The target was a ZPR1-related zinc finger protein from Euryarchaeota.

Target sequence: MEQDVRGICPACGEEVDWTYKTENIPYFSDILIITCSCPECGYRFSDVQNISTNEPVRYIYCACCEDDLSVRVVRSSAAKITIPELGVEINPGPACEGFVSNVEGVLLRVDKVLDGILIDGEDEQRRRARALKERIINIRDGKESITLIIEDPHGNSLIYSDNAKKEIYCPESE

Starting minibinder: NRRERELRRALQRVLRMLEERFGDRIRELRRMFERVKRHPGNEELRREWERAVRELHREYQEKFHEYMGEHLRELRQ

Here is the predicted structure of the unmutated complex.
Amino acid sequence: MEQDVRGICPACGEEVDWTYKTENIPYFSDILIITCSCPECGYRFSDVQNISTNEPVRYIYCACCEDDLSVRVVRSSAAKITIPELGVEINPGPACEGFVSNVEGVLLRVDKVLDGILIDGEDEQRRRARALKERIINIRDGKESITLIIEDPHGNSLIYSDNAKKEIYCPESE
Amino acid sequence: NRRERELRRALQRVLRMLEERFGDRIRELRRMFERVKRHPGNEELRREWERAVRELHREYQEKFHEYMGEHLRELRQ
Repeated sequence: MEQDVRGICPACGEEVDWTYKTENIPYFSDILIITCSCPECGYRFSDVQNISTNEPVRYIYCACCEDDLSVRVVRSSAAKITIPELGVEINPGPACEGFVSNVEGVLLRVDKVLDGILIDGEDEQRRRARALKERIINIRDGKESITLIIEDPHGNSLIYSDNAKKEIYCPESE
Repeated sequence: NRRERELRRALQRVLRMLEERFGDRIRELRRMFERVKRHPGNEELRREWERAVRELHREYQEKFHEYMGEHLRELRQ
């Protein structure tokens, strides 16, 4: 169920709707999803919060087949995503939004970053990006496995699978 | 319900806090966007505004997440 609150668009100052809803993820958490999509200027905003807990969490998931690509992933803007096999890190910070998607959606976000490197990168960077794009194709075809690691110091992220390993960790000791 | 009302109030408060914290920068972006609207063929003005939005968005999202998380922790208690 979605609800609206009036607020301002930070990009253009116009009054806009800020939409929020809760979603229950059985055996895991209630999550709060907050979005803004400004009709005047096109600004888009998304934030994801775990209503049930705020303890630091790490999820580790091996995506080995096509069915694993559809496993639900909730990522807050504070989370770090690592895919060791690809040498990929998606760090928390200024350019990273929260989202509710799946394993394939994470791969597609990486693929989009690689597209930017192919346009603006140096020759060696472009070569590496092409190689990674080929590996992403193989992963999506079920021909290559990856390990998806999500670390969230505020507990706002999760991987929704019985086969995902959940760990509570101390960010300072890591 | 009660949780719904609490979440609505928390979001309203966070939005007001962000308006106060980023008010001057939002007003500057509004002025830049008004120039973009007045000059629709001028892509340089639009790109300049888009760059400034990305810079503000970075800090805005970080503070939104922080403030919202703080209020939700208070509601759990």

Nothing was measured in a lab: structures and outcomes alike were computer predictions.

The first design, F33G with Q61R, made no difference to predicted binding, so the starting binder remained the reference, the best design so far. Glycine gave up the binder's Phe33 packing against target Cys12, Glu40 and Cys41. Binder Arg61 still touched target Phe45 but lacked glutamine's hydrogen bond to the Ser46 backbone. A new salt bridge from binder Arg30 to target Glu14 may have compensated.

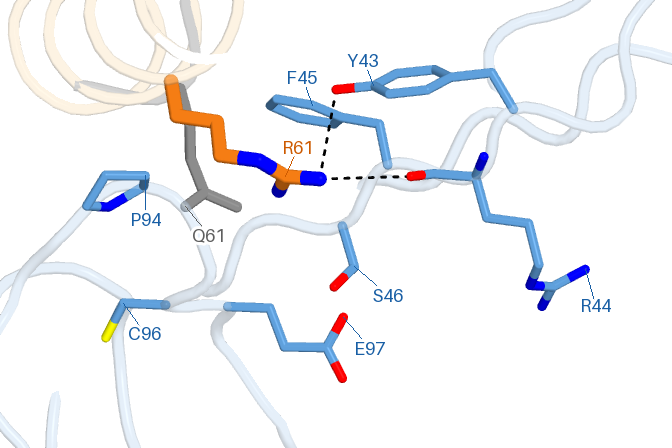
Q61R near target Phe45 and Ser46, with the old side chain gray, the new one orange and target residues blue. In every panel, a dashed line is a polar contact in that particular model; the text goes by what most predictions agree on, which may be fewer bonds.

Introduced into this binder, E4Q and L7V were predicted to be neutral. Binder Gln4 lost glutamate's hydrogen bond to target Tyr20, while the smaller Val7 met both Tyr20 and Leu32 of the target, perhaps trading a polar contact for a hydrophobic one.

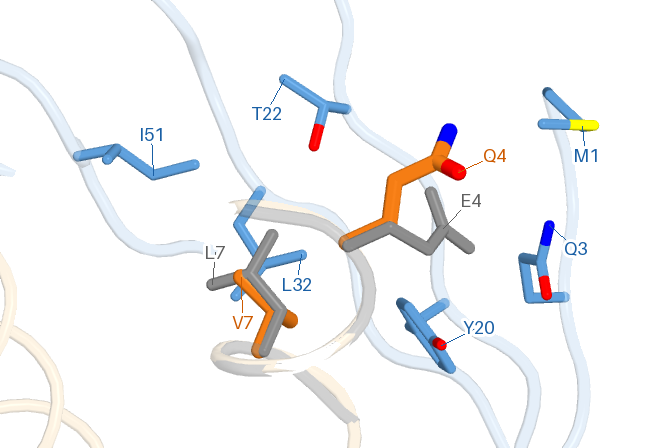
L7V and E4Q beside target Gln3, Tyr20 and Leu32.

Per the model, H57L with L72W probably did not alter affinity. Binder Leu57 could not form histidine's hydrogen bond to target Tyr43, but it lay against that ring, Pro10 and Pro94, a plausible setting for a nonpolar side chain. At binder position 72, the bulky tryptophan exchanged target Leu32 and Gln49 for Ile51.

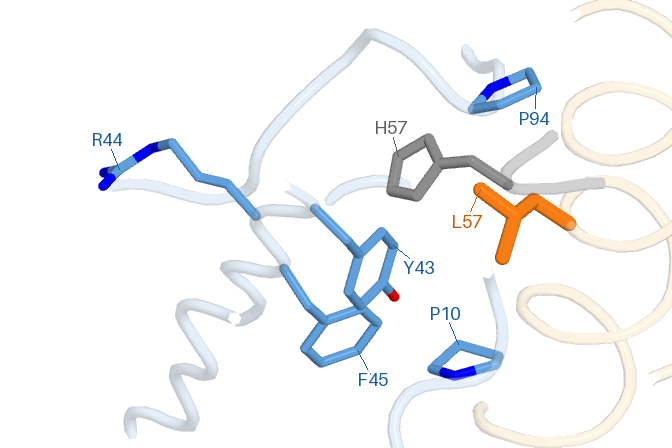
H57L among target Pro10, Tyr43 and Pro94.

On the next prediction, E4M, F33Y, Q61R and R73E together left binding about the same. Binder Met4 preserved the packing against target Gln3 and Tyr20. Binder Tyr33 and Arg61 hydrogen-bonded to the target backbone at Glu40 and Cys96, respectively, but the bond to Ser46 was gone, and binder Glu73 only grazed target Asn54.

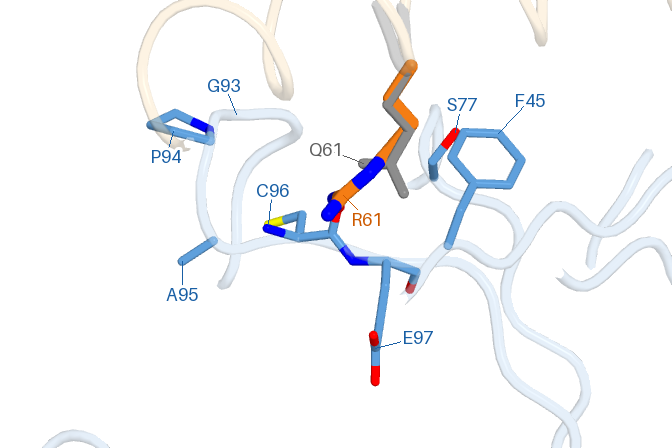
Q61R with target Phe45, Ser77, Cys96 and Glu97.

The combination of E4K, L7V, R58N and Y60W was also computed to be neutral. Binder Trp60 occupied tyrosine's place against target Pro10, Trp18 and Phe45, suggesting that this hydrophobic patch accepted either aromatic side chain. Binder Asn58 still met target Pro94, and binder Val7 reached target Tyr20 as the hydrogen bond from position 4 disappeared.

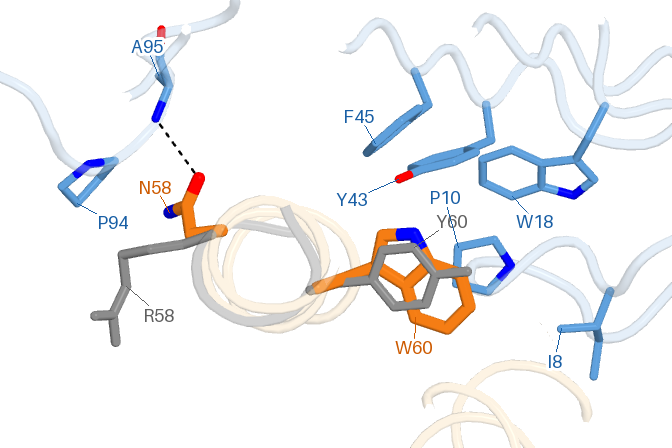
Y60W and R58N near target Pro10, Trp18, Phe45 and Pro94.

According to the model, E4M with H65T probably boosted affinity, and this design became the reference. Binder Met4 laid a nonpolar chain against target Gln3 and Tyr20. Binder Thr65 kept the hydrogen bond to target Asp47 and, through its backbone, to Gln49; it lost histidine's side-chain bonds to target Gln49 and Asn156 but touched His154. Some packing elsewhere was lost too, so the contacts did not readily explain the gain, and neither replacement was tested alone.

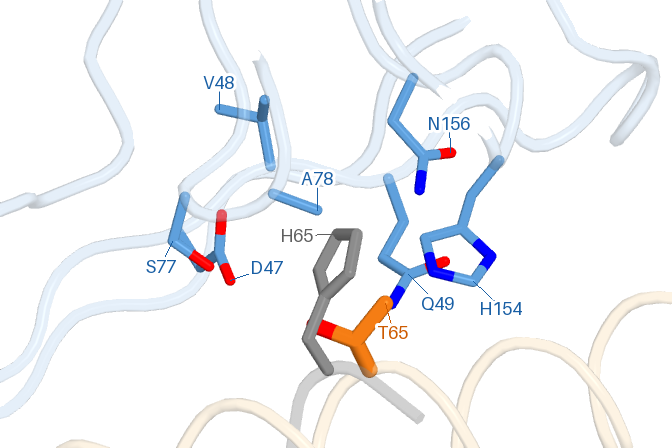
H65T beside target Asp47, Gln49, His154 and Asn156.

With R3L, R30K, Q61K and T65R, predicted binding was weaker than for the new reference. Binder Leu3 could not maintain arginine's salt bridge to target Asp30, and binder Arg65 hydrogen-bonded to target His154 instead of Asp47. Binder Lys61 bonded to the target backbone at Cys96 rather than Ser46, while position 30 stayed against target Cys12. Several of these changes could have contributed.

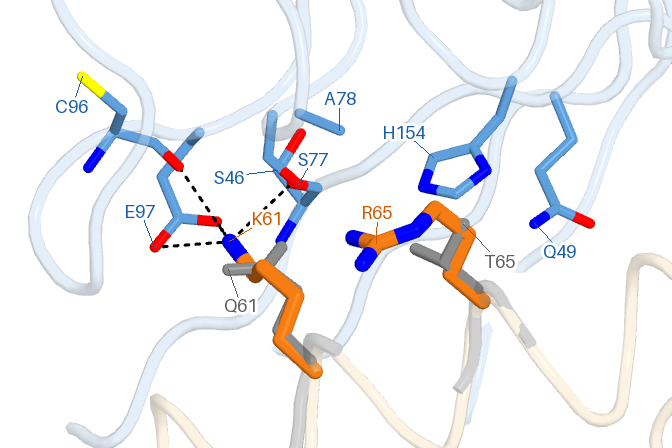
Q61K and T65R near target Ser46, Cys96 and His154.

Introduced together, I26L, R54G, L56I and H57Y were a setback for modelled binding. Binder Leu26 still touched target Pro10, but Ile56 of the binder, branched closer to its backbone than leucine, no longer did. Binder Tyr57 rested against target Tyr43, Gly93 and Pro94 without histidine's hydrogen bond. That bond had been lost before at no net cost, so poorer packing, or glycine destabilizing the binder's second helix, seemed likelier causes.

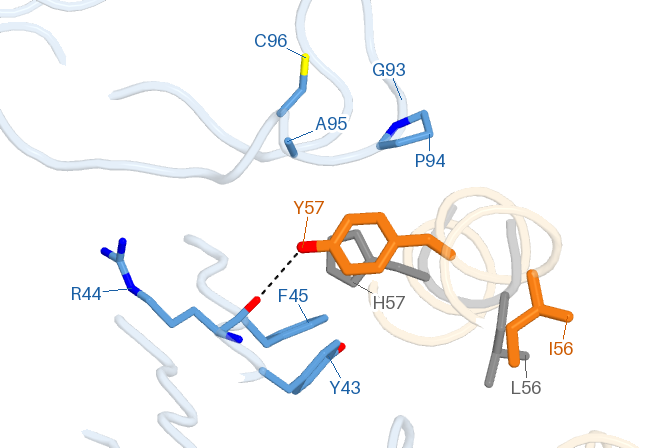
H57Y and L56I with target Tyr43, Gly93 and Pro94.

Per the model, Q61L with R73E probably left affinity unchanged. Binder Leu61 lay against target Phe45, Asp47 and Ser77 but could not hydrogen-bond to Ser46. New bonds from binder Glu73 to target Asn54, and from binder Arg76 to the target backbone, may have balanced that loss.

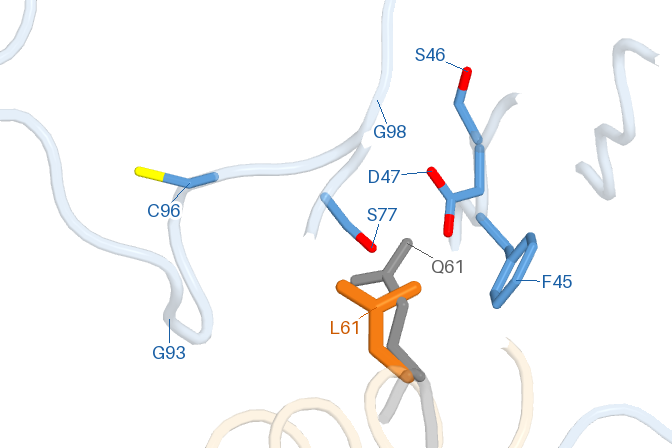
Q61L against target Phe45, Asp47 and Ser77.

The replacements I26Q and R30S made predicted binding no different. Binder Gln26 retained the contact with target Pro10 and added Ile8. Binder Ser30 hydrogen-bonded to the backbone of target Cys12 and Gly13, suggesting that a short polar side chain could substitute for arginine's packing on this loop.

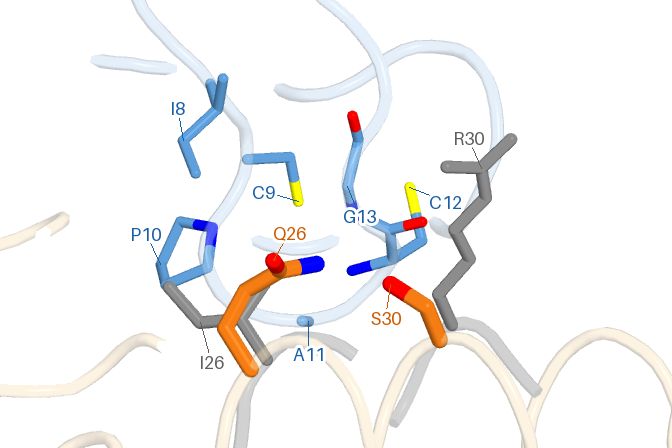
I26Q and R30S along target Ile8, Pro10, Cys12 and Gly13.

Placed in the reference, R3L and Q61R were predicted to impair binding. Binder Arg61 bonded to the backbone of target Cys96 instead of Ser46, and binder Leu3 again had no lasting contact. Since Q61R had appeared in neutral designs, albeit on the earlier reference, the missing salt bridge to target Asp30 was the likelier cause.

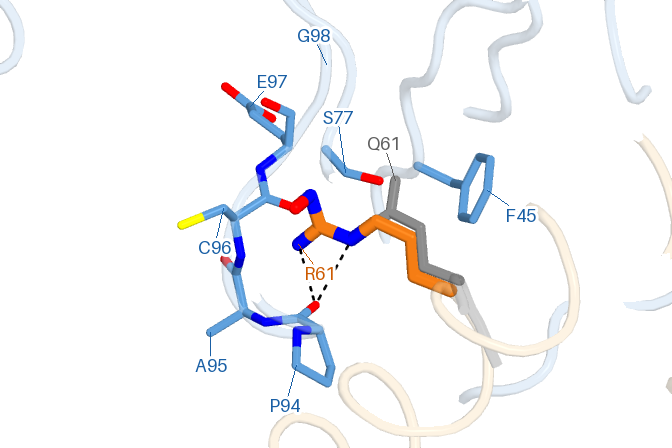
Q61R beside target Phe45, Cys96 and Glu97.

The model indicated that Q61K with T65R probably lowered affinity. Binder Lys61 gained a salt bridge to target Glu97, but the hydrogen bonds to target Ser46 and Asp47 were lost. Binder Arg65 again bonded to target His154 rather than pairing with Asp47: placing opposite charges near each other did not guarantee a salt bridge.

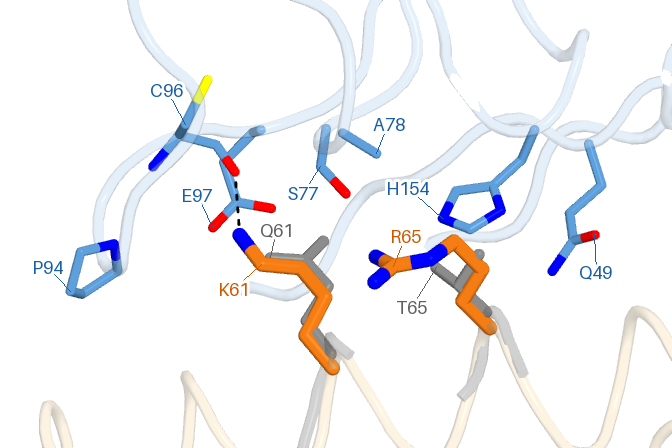
Q61K and T65R near target Cys96, Glu97 and His154.

On the next prediction, R3L with E19W made binding weaker. Binder Trp19 leaned on target Ile8, as glutamate had, while binder Leu3 left target Asp30 without its partner. R3L had now fared worse with different companions, which strengthened the inference that this charge pair mattered.

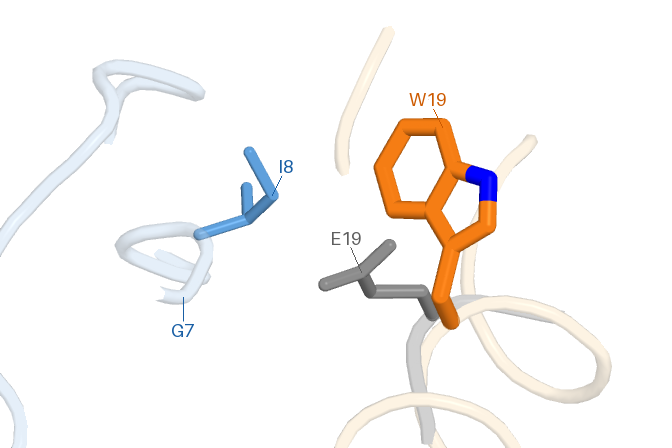
E19W next to target Gly7 and Ile8.

In this binder, R54Q with R76E was a computed setback. Binder Gln54 settled against target Pro94, but binder Glu76 touched only target Ser52, whereas arginine had lain along Ile51, Ser52 and Thr53 and hydrogen-bonded to the Ile51 backbone. Glutamate, shorter and unable to donate such a bond, probably suited that loop poorly.

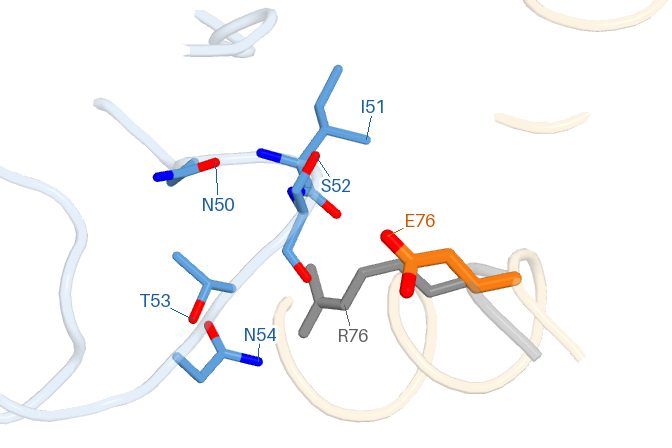
R76E beside target Ile51, Ser52 and Thr53.

Per the model, Q61M with T65R probably reduced affinity. Binder Met61 touched target Phe45, Asp47 and Ser77, just as leucine had in a neutral design. Suspicion therefore fell on binder Arg65, which bonded to target Ser77 but lost the bonds to Asp47 and Gln49. Every design containing T65R had given up the bond to target Asp47 and fared worse.

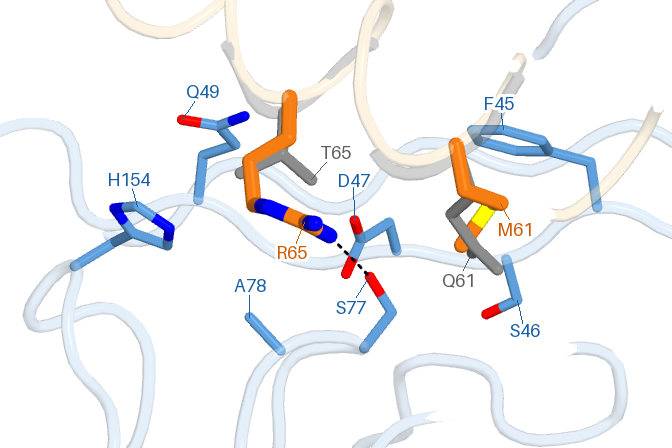
Q61M and T65R among target Phe45, Asp47, Ser77 and His154.

The pair R30I and R76Q weakened predicted binding, and the binder adopted a different pose. Its position 30 moved from target Cys12 to a surface including Ile31, Leu32 and Ile51, while its Gln76 merely brushed target Ala11. With the interface rearranged, neither replacement could be blamed separately.

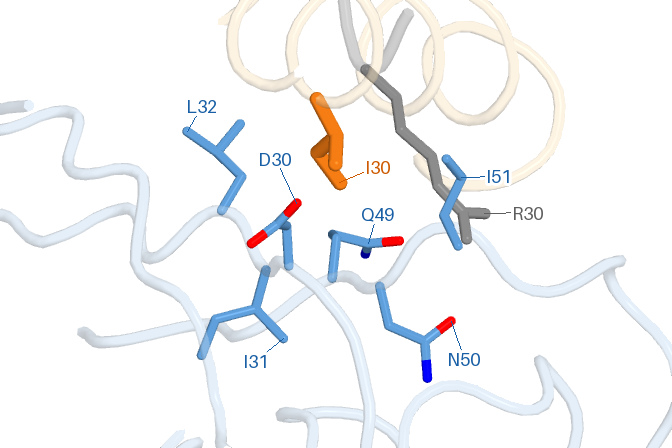
R30I near target Ile31, Leu32 and Ile51, with the old binder laid onto the new pose.

Introduced into the reference, E19W, F33G, E43R and R73E improved predicted binding and were carried forward. Binder Trp19 offered target Ile8 a broad nonpolar ring in place of a charged group, a plausible benefit that R3L might previously have masked. Binder Gly33 surrendered the packing against target Cys12, Glu40 and Cys41. Binder position 43 made no lasting contact before or after, and position 73 still only grazed target Asn54. The contacts did not establish what caused the gain.

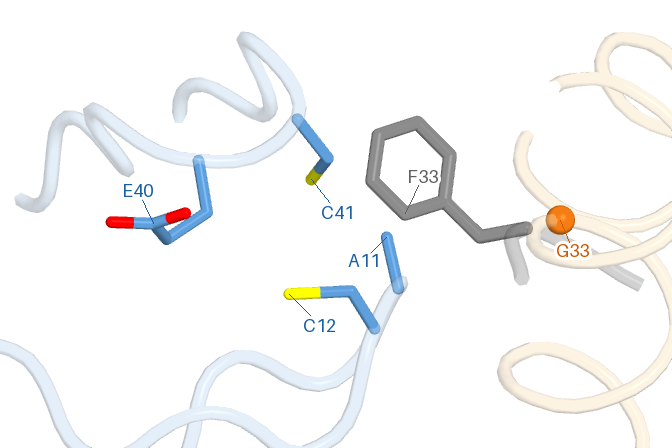
F33G facing target Cys12, Glu40 and Cys41.

This last design was the best overall. Carrying E4M, E19W, F33G, E43R, H65T and R73E, it was predicted to bind far better than the starting binder, with a confidently modelled interface.

Final sequence: NRRMRELRRALQRVLRMLWERFGDRIRELRRMGERVKRHPGNRELRREWERAVRELHREYQEKFTEYMGEHLEELRQ

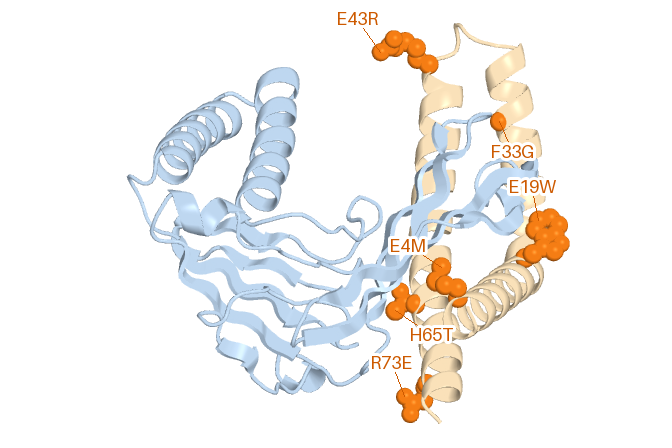
The final complex, with the target pale blue, the binder pale orange and side chains that differ from the start as orange spheres.

Overall, the predictions favored two helices presenting a hydrophobic face flanked by polar anchors. Binder Leu11, Leu15, Leu56, Tyr60 and Phe64 covered a target surface including Pro10, Trp18, Tyr20, Ile34 and Phe45, although most of these binder positions were never varied. The clearest preferences were for arginine at binder position 3, paired with target Asp30; arginine at 76, bonded to the backbone of target Ile51; and a compact polar residue such as threonine at 65. Binder Met4 and Trp19, nonpolar against target Tyr20 and Ile8, accompanied the gains, while binder positions 33, 61 and 73 tolerated varied chemistry. The predictions disfavored designs that removed either anchoring arginine, put arginine at 65, or combined I26L, R54G, L56I and H57Y. Because replacements always came in groups, each single-position preference remained an inference.